# A nanobody against a bacterial DUF5615 domain-containing protein

The target, a DUF5615 domain-containing protein: MRVLLDECVTRHLKREFIGQEVHTVEEAGLKGLQNGRLLQAASGKYDVLVTVDQNVRYQQNFNATTIAVIILKARRSTYPLLKPLMPKVLALIARMKPGEVVVVD

The starting nanobody, numbered sequentially along its chain: QVKLEESGGGLVQAGRSLRLSCAASEHLSSLAAMGWFRQAPGKERESVAVIILERDYTSYADSVKGRFTISRDNAKKTLYLQMNSLKPEDTAVYYCAAKKDLRNLFDSWGQGTQVTVSS

Structure prediction before any mutation:
Amino acid sequence: MRVLLDECVTRHLKREFIGQEVHTVEEAGLKGLQNGRLLQAASGKYDVLVTVDQNVRYQQNFNATTIAVIILKARRSTYPLLKPLMPKVLALIARMKPGEVVVVD
Amino acid sequence: QVKLEESGGGLVQAGRSLRLSCAASEHLSSLAAMGWFRQAPGKERESVAVIILERDYTSYADSVKGRFTISRDNAKKTLYLQMNSLKPEDTAVYYCAAKKDLRNLFDSWGQGTQVTVSS
């Protein structure tokens, strides 16, 4: 799958996406887009957005775009706290449907 | 899925108001979200207003904020869109949509109602 890492997700997490094509929003040329514009611009180019921003679920419900969303929930958005979530994330990526929103904690 | 039927569209002069209605085949308590979408000729469908029913959380497109209000009547199983201060650029077919799970895309759609705003 084509995975997009939102701006607030540490780029160090990229190496945990085994067998996936992973870009940051900066690498994709989508840095600085806010509200639903990131979701709209990424839809059709990427299959999954990975974020730590809880508000993205509301933006996806409003925009109703086809990109799937994984929201990582941890006490802090740091590599050591996000890395343990990766087995669940990889399992979700294998089966997520278009537009699906899932919180991983 | 839930059946949705829109009504209330028509031809109206700029600056005037219309209220769209969307009748649902089920109680709104069985739905997670409902919304209004629109499509002008030659353009992609866009979101106008969405309500997350459990929380009464509403969201609007920037182009309609302050002019349009989404609301509902649970007893009548009806979703509304009050459209004030209409502009020619609001001309479109308006669709009602619903979904039973916030995790998924909207999967129930009405046939649409035409709104035409003349200058």
């Amino acid at each position: 799958m084509r995975v997009l890492l939102d701006e607030c997700v540490t780029r160090h997490l990229k190496r945990e996406f085994i067998g996936q094509e992973v870009h940051t929003v900066e690498e994709a040329g989508l840095k600085g887009l806010q509200n639903g514009r990131l979701l709209q611009a990424a839809s059709g180019k990427y299959d999954v957005l990975v974020t730590v921003d809880q508000n993205v679920r509301y933006q996806q419900n409003f925009n109703a775009t086809t990109i799937a969303v994984i929201i990582l929930k941890a006490r802090r958005s740091t590599y050591p706290l996000l890395k343990p979530l990766m087995p669940k994330v990889l399992a979700l990526i294998a089966r997520m449907k278009p537009g699906e929103v899932v919180v991983v904690d | 899925q839930v059946k949705l039927e829109e009504s209330g569209g028509g031809l109206v002069q700029a600056g005037r108001s219309l209220r769209l209605s969307c009748a649902a085949s089920e109680h709104l308590s069985s739905l997670a979200a409902m919304g209004w979408f629109r499509q002008a000729p030659g353009k992609e469908r866009e979101s106008v207003a969405v309500i997350i029913l459990e929380r009464d959380y509403t969201s609007y497109a920037d182009s309609v904020k302050g002019r349009f209000t989404i609301s509902r009547d649970n007893a009548k199983k009806t979703l509304y869109l009050q459209m004030n201060s209409l502009k020619p650029e609001d001309t479109a077919v308006y669709y009602c949509a619903a979904k039973k799970d916030l995790r998924n895309l909207f999967d129930s759609w009405g046939q649409g109602t035409q709104v035409t705003v003349s200058s």

All structures and effects on binding here are computed predictions, and none has been tested in the laboratory.

## CDR2 and the target's helix

The binder's S59, in CDR2, rests against the target's F62, so what does S59D do? The swap is predicted to impair binding, and the model cannot place the variant reliably. A charged carboxylate is probably a poor neighbor for a hydrophobic ring. The starting design remains the parent, the best design to date and the base for the next step.

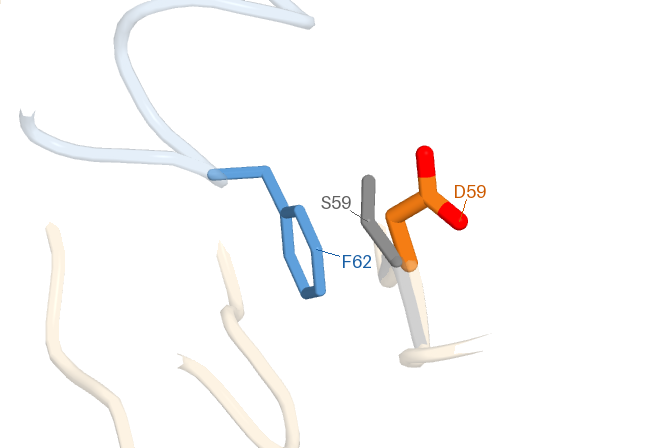
S59D is laid onto the parent's pose near target F62, with the old side chain gray, the new one orange and target residues blue. These views use one predicted model apiece and draw its polar contacts as dashes; the text counts only contacts that most of the models share.

The binder's R55 hydrogen-bonds to and leans on target Y58, while F106 in CDR3 touches target A64. What happens with R55T and F106S together? Predicted binding is impaired, and the pose becomes uncertain. Both side chains shrink, and either loss could be responsible.

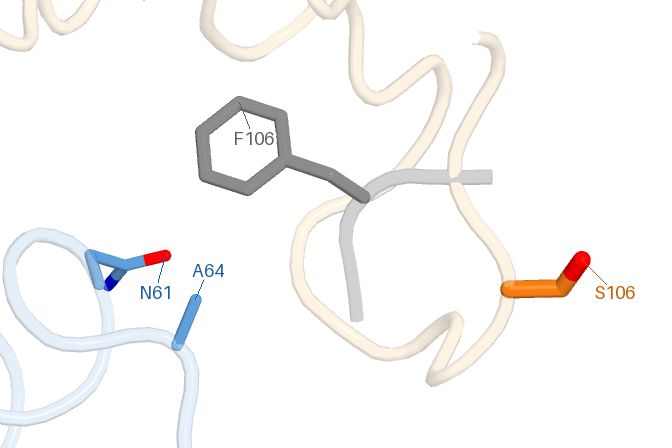
F106S is laid onto the parent's pose beside target N61 and A64.

What about S59M, at the contact with target F62, paired with N104R, where the CDR3 asparagine only grazes target E100? This step is predicted to improve binding and becomes the parent. M59 reaches both Y58 and F62 on the target, and the binder's I52 shifts from Y58 to target N61. Flexible, nonpolar methionine plausibly suits the aromatic rings, whereas R104 sits near the target's similarly charged K97. This step alone cannot divide the credit.

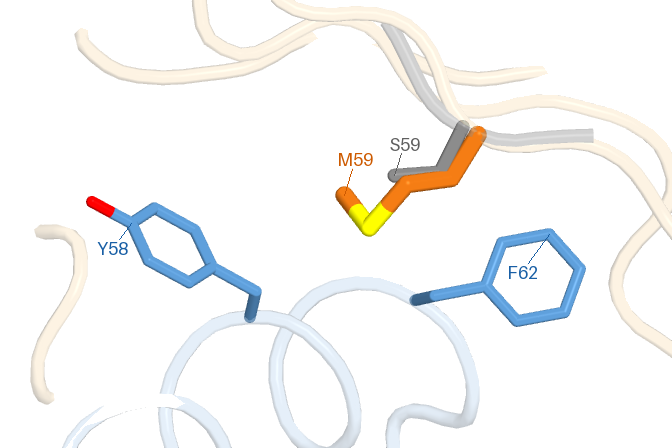
S59M is shown with target Y58 and F62.

## Positions along CDR2 and CDR3

With the binder's R104 close to the positive charge of target K97, how does R104G fare? It is predicted to impair binding severely, leaving no dependable pose. Any relief from repulsion seems outweighed by losing the side chain or loosening the loop.

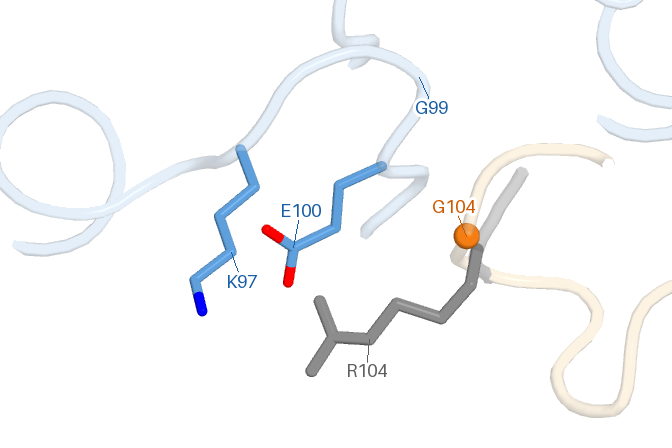
R104G is shown with target K97, G99 and E100.

The binder's M59 spans target Y58 and F62. What follows from the reversal M59S, with R104 kept? The model predicts impaired binding. Serine touches only F62, and the binder's I52 returns from N61 to Y58. This isolates a benefit of methionine, probably its longer nonpolar reach.

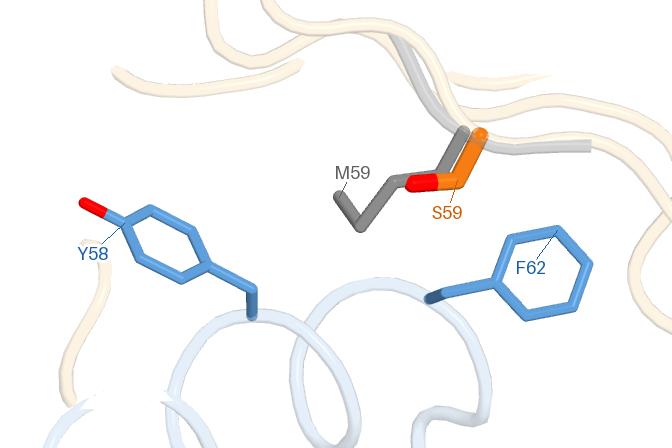
M59S is shown with target Y58 and F62.

Suppose M59S again replaces that aromatic contact, now alongside L105P, where the binder's leucine nestles against target A64, P98 and G99? Predicted binding is badly impaired, and no trustworthy pose emerges. The loss exceeds that of M59S alone, implicating proline, which likely constrains the backbone and cannot fill leucine's space.

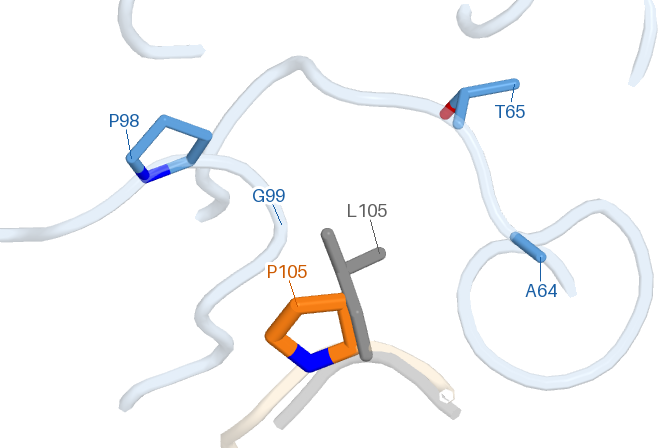
L105P is shown with target A64, T65, P98 and G99.

The binder's Y57 lies against target Y58, and L105 still covers target A64, P98 and G99. What do Y57F and L105Y bring? Together they are predicted to impair binding greatly, with the placement left in doubt. Tyrosine may be too bulky at 105, but the hydroxyl lost at 57 could also matter.

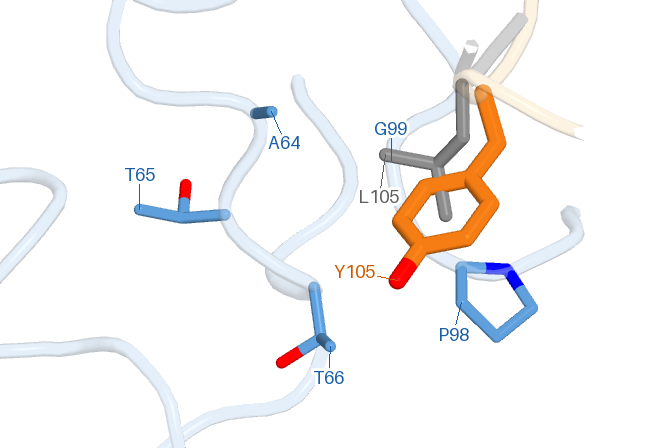
L105Y is shown with target A64, T65, T66, P98 and G99.

## Around the target's V101 and N61

The binder's R103 touches V101 on a target strand, and their backbones share a hydrogen bond. Where does R103N lead? It is predicted to improve binding and is carried forward. Asparagine keeps both interactions, the binder's R104 settles against target E100, and I52 moves back from target N61 to Y58. A backbone bond needs no long side chain, so a compact, neutral one may let the loop seat better.

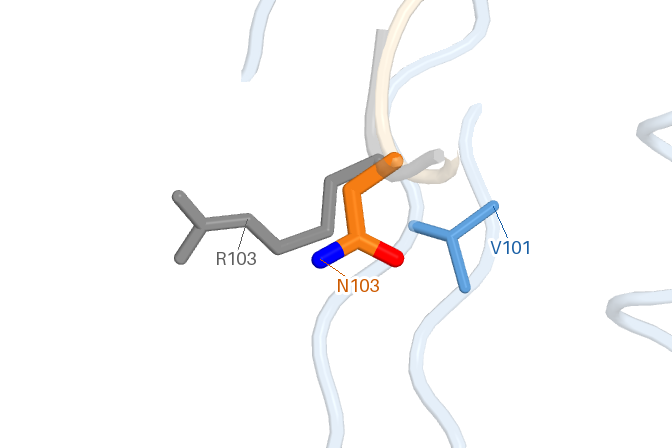
R103N is shown with target V101.

In CDR2, V50 touches target F62. What comes of V50T, which trades a methyl group for a hydroxyl? Binding is predicted to improve, making this the new parent. T50 still meets F62. In CDR3, L102 exchanges a backbone hydrogen bond to target N61 for close packing against it, and F106 moves from target A64 to N61. These small rearrangements do not clearly explain the gain.

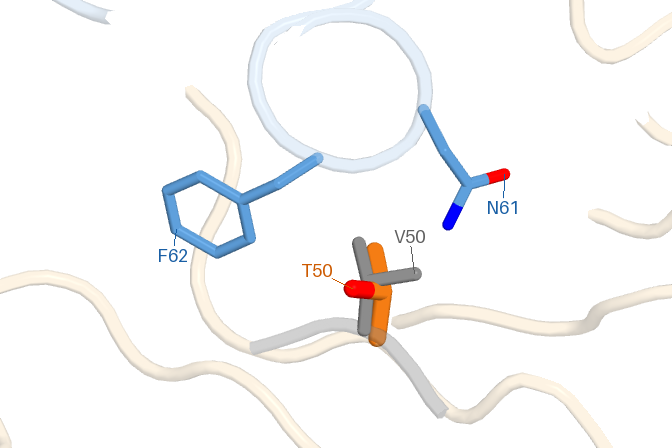
V50T is shown with target N61 and F62.

The binder's R104 now lies along target E100 and forms a salt bridge with it, still close to K97. What does R104Y change? Predicted binding is about the same, so the parent keeps arginine. Tyrosine rests against both K97 and E100, and the binder's N103 gains a hydrogen bond to target R57. These contacts, with less repulsion, may offset the lost salt bridge.

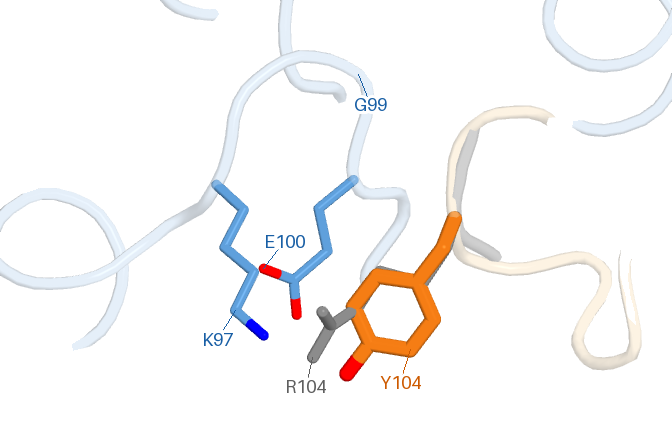
R104Y is shown with target K97, G99 and E100.

## The CDR3 loop

How do L102V and L105I fare, when the binder's L102 contacts target N61 and L105 contacts A64, P98 and G99? The pair is predicted to impair binding. The valine only brushes N61 and the isoleucine retains just G99, although the binder's F106 regains A64. Side chains that branch next to the backbone seem to lack leucine's reach, though the two effects cannot be separated.

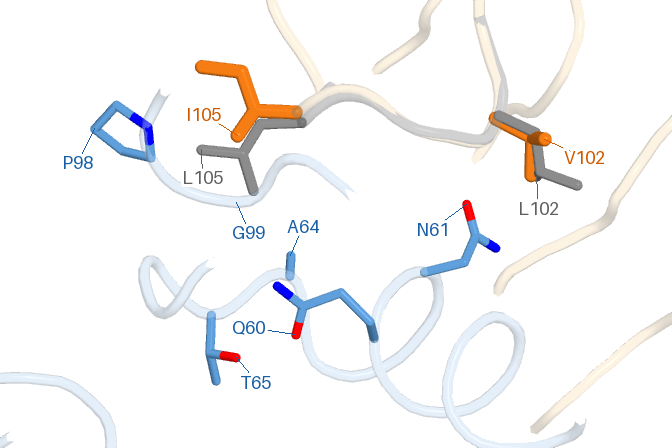
L105I and L102V are shown with target Q60, N61, A64, T65, P98 and G99.

Next come L105A, at that same target patch, and F106R, where the binder's ring lies against target N61. What is the result? Binding is predicted to be heavily impaired, and the model finds no convincing arrangement. Alanine probably leaves a gap, while arginine puts charge in place of a nonpolar ring. Either could do the damage.

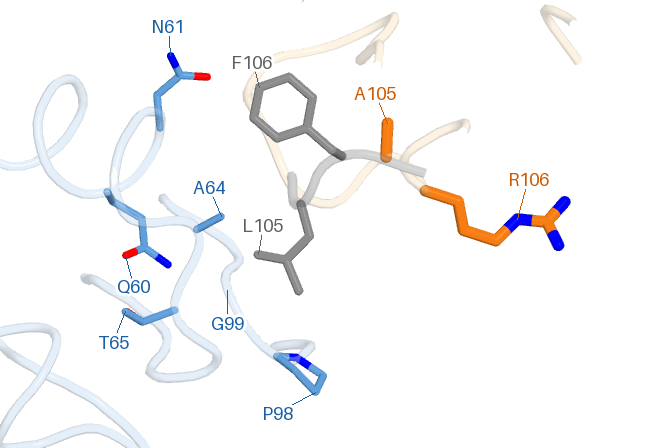
L105A and F106R are laid onto the parent's pose near target N61, A64, P98 and G99.

The binder's N103 holds target V101 through a backbone hydrogen bond and close contact. What about N103F? The prediction is sharply impaired binding, without a reliable pose. A rigid ring may not fit where the backbones approach, although flexible arginine did.

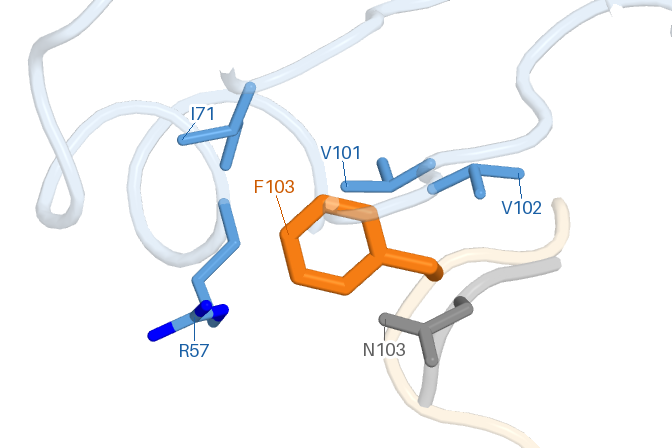
N103F is laid onto the parent's pose near target R57, I71, V101 and V102.

The binder's R104 pairs with target E100, and F106 touches target N61. How do R104K and F106T perform? They are predicted to impair binding markedly, and the pose is unresolved. Lysine preserves the charge, which casts suspicion on the lost ring, but it also lacks arginine's broad, flat tip.

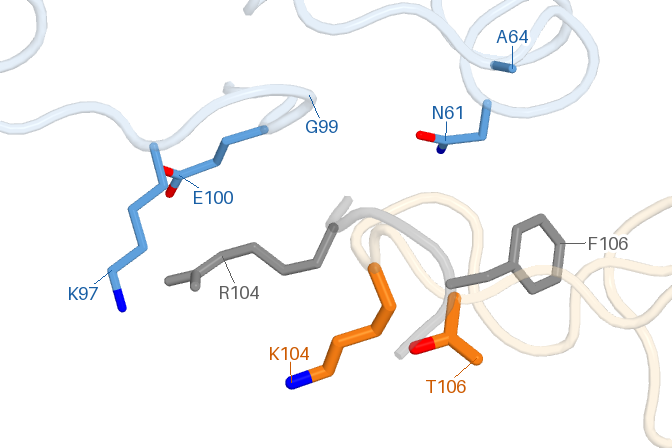
R104K and F106T are shown with target N61, A64, K97, G99 and E100.

What if R104G and L105S replace the binder's salt bridge to target E100 and its leucine against A64, P98 and G99? A large impairment of binding is predicted. Glycine merely skims target G99 and serine skims P98, while the binder's F106 picks up A64. Such small residues probably leave this target loop mostly uncovered.

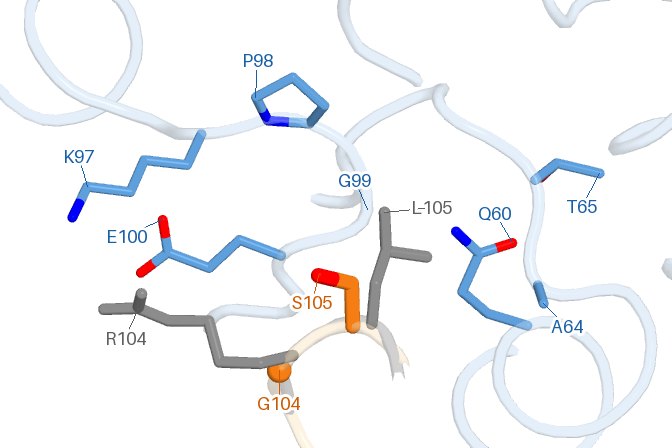
L105S and R104G are shown with target A64, K97, P98, G99 and E100.

Where the binder's N103 meets target V101, what does N103Y do? It is predicted to impair binding drastically. The binder shifts, bringing the tyrosine against target K73, A74 and R75. Its R104 loses target E100, and its R55 loses the hydrogen bond to target Y58. As with phenylalanine, the ring seems not to fit beside the strand.

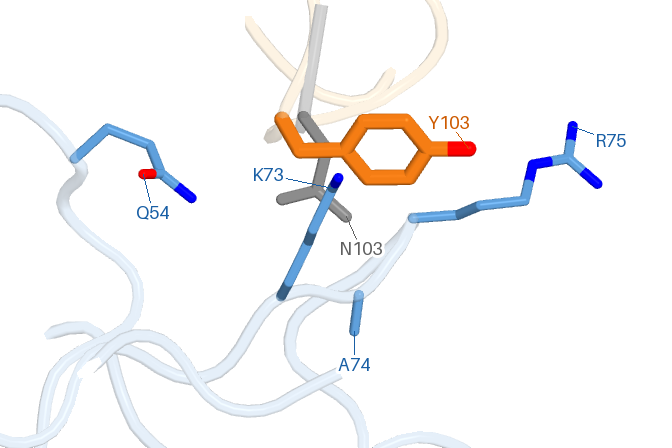
N103Y is shown with target Q54, K73, A74 and R75, with the parent laid onto the variant's pose.

## The contact with Y58

The binder's R55 hydrogen-bonds to target Y58, so what is the effect of R55I? Predicted binding is essentially unchanged, and the parent stays. Isoleucine makes no lasting contact with the target, suggesting that the bond contributes little. That points toward F106S in the earlier R55T pair, though the parent and the replacement both differ.

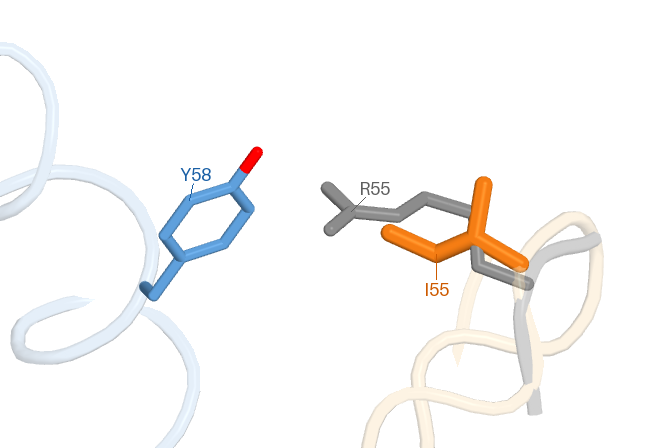
R55I is shown with target Y58.

## The whole interface

The best design carries V50T, S59M, R103N and N104R. It is predicted to bind far better than the start, with a confidently modeled interface.

Its sequence: QVKLEESGGGLVQAGRSLRLSCAASEHLSSLAAMGWFRQAPGKERESVATIILERDYTMYADSVKGRFTISRDNAKKTLYLQMNSLKPEDTAVYYCAAKKDLNRLFDSWGQGTQVTVSS

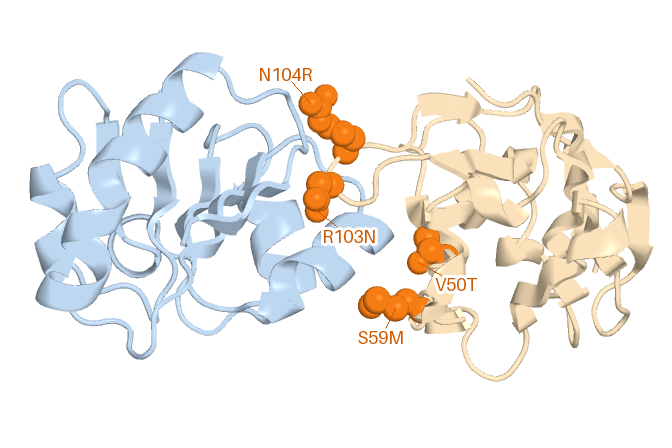
The final complex has the target in pale blue, the binder in pale orange and the side chains that differ from the start as orange spheres.

The predictions favor covering the target's Y58 and F62 with a long nonpolar side chain at binder position 59, where methionine beats serine and aspartate fares poorly. The binder's T50, I52 and Y57 surround these rings, while R55 appears replaceable. Framework S47 hydrogen-bonds to the backbone of target F62, framework F37 touches target A64, and the binder's K99 hydrogen-bonds to target N61, though none of these is varied.

In CDR3, the predictions favor compact, polar asparagine at 103 for the backbone bond to target V101, and a large side chain, arginine or tyrosine, at 104 against target E100. They also favor keeping L105 against target A64, P98 and G99, and L102 and F106 against target N61, although those positions change only in paired swaps. They argue against aromatic rings at 103, glycine at 104, proline or very small residues at 105, and polar or charged replacements at 106.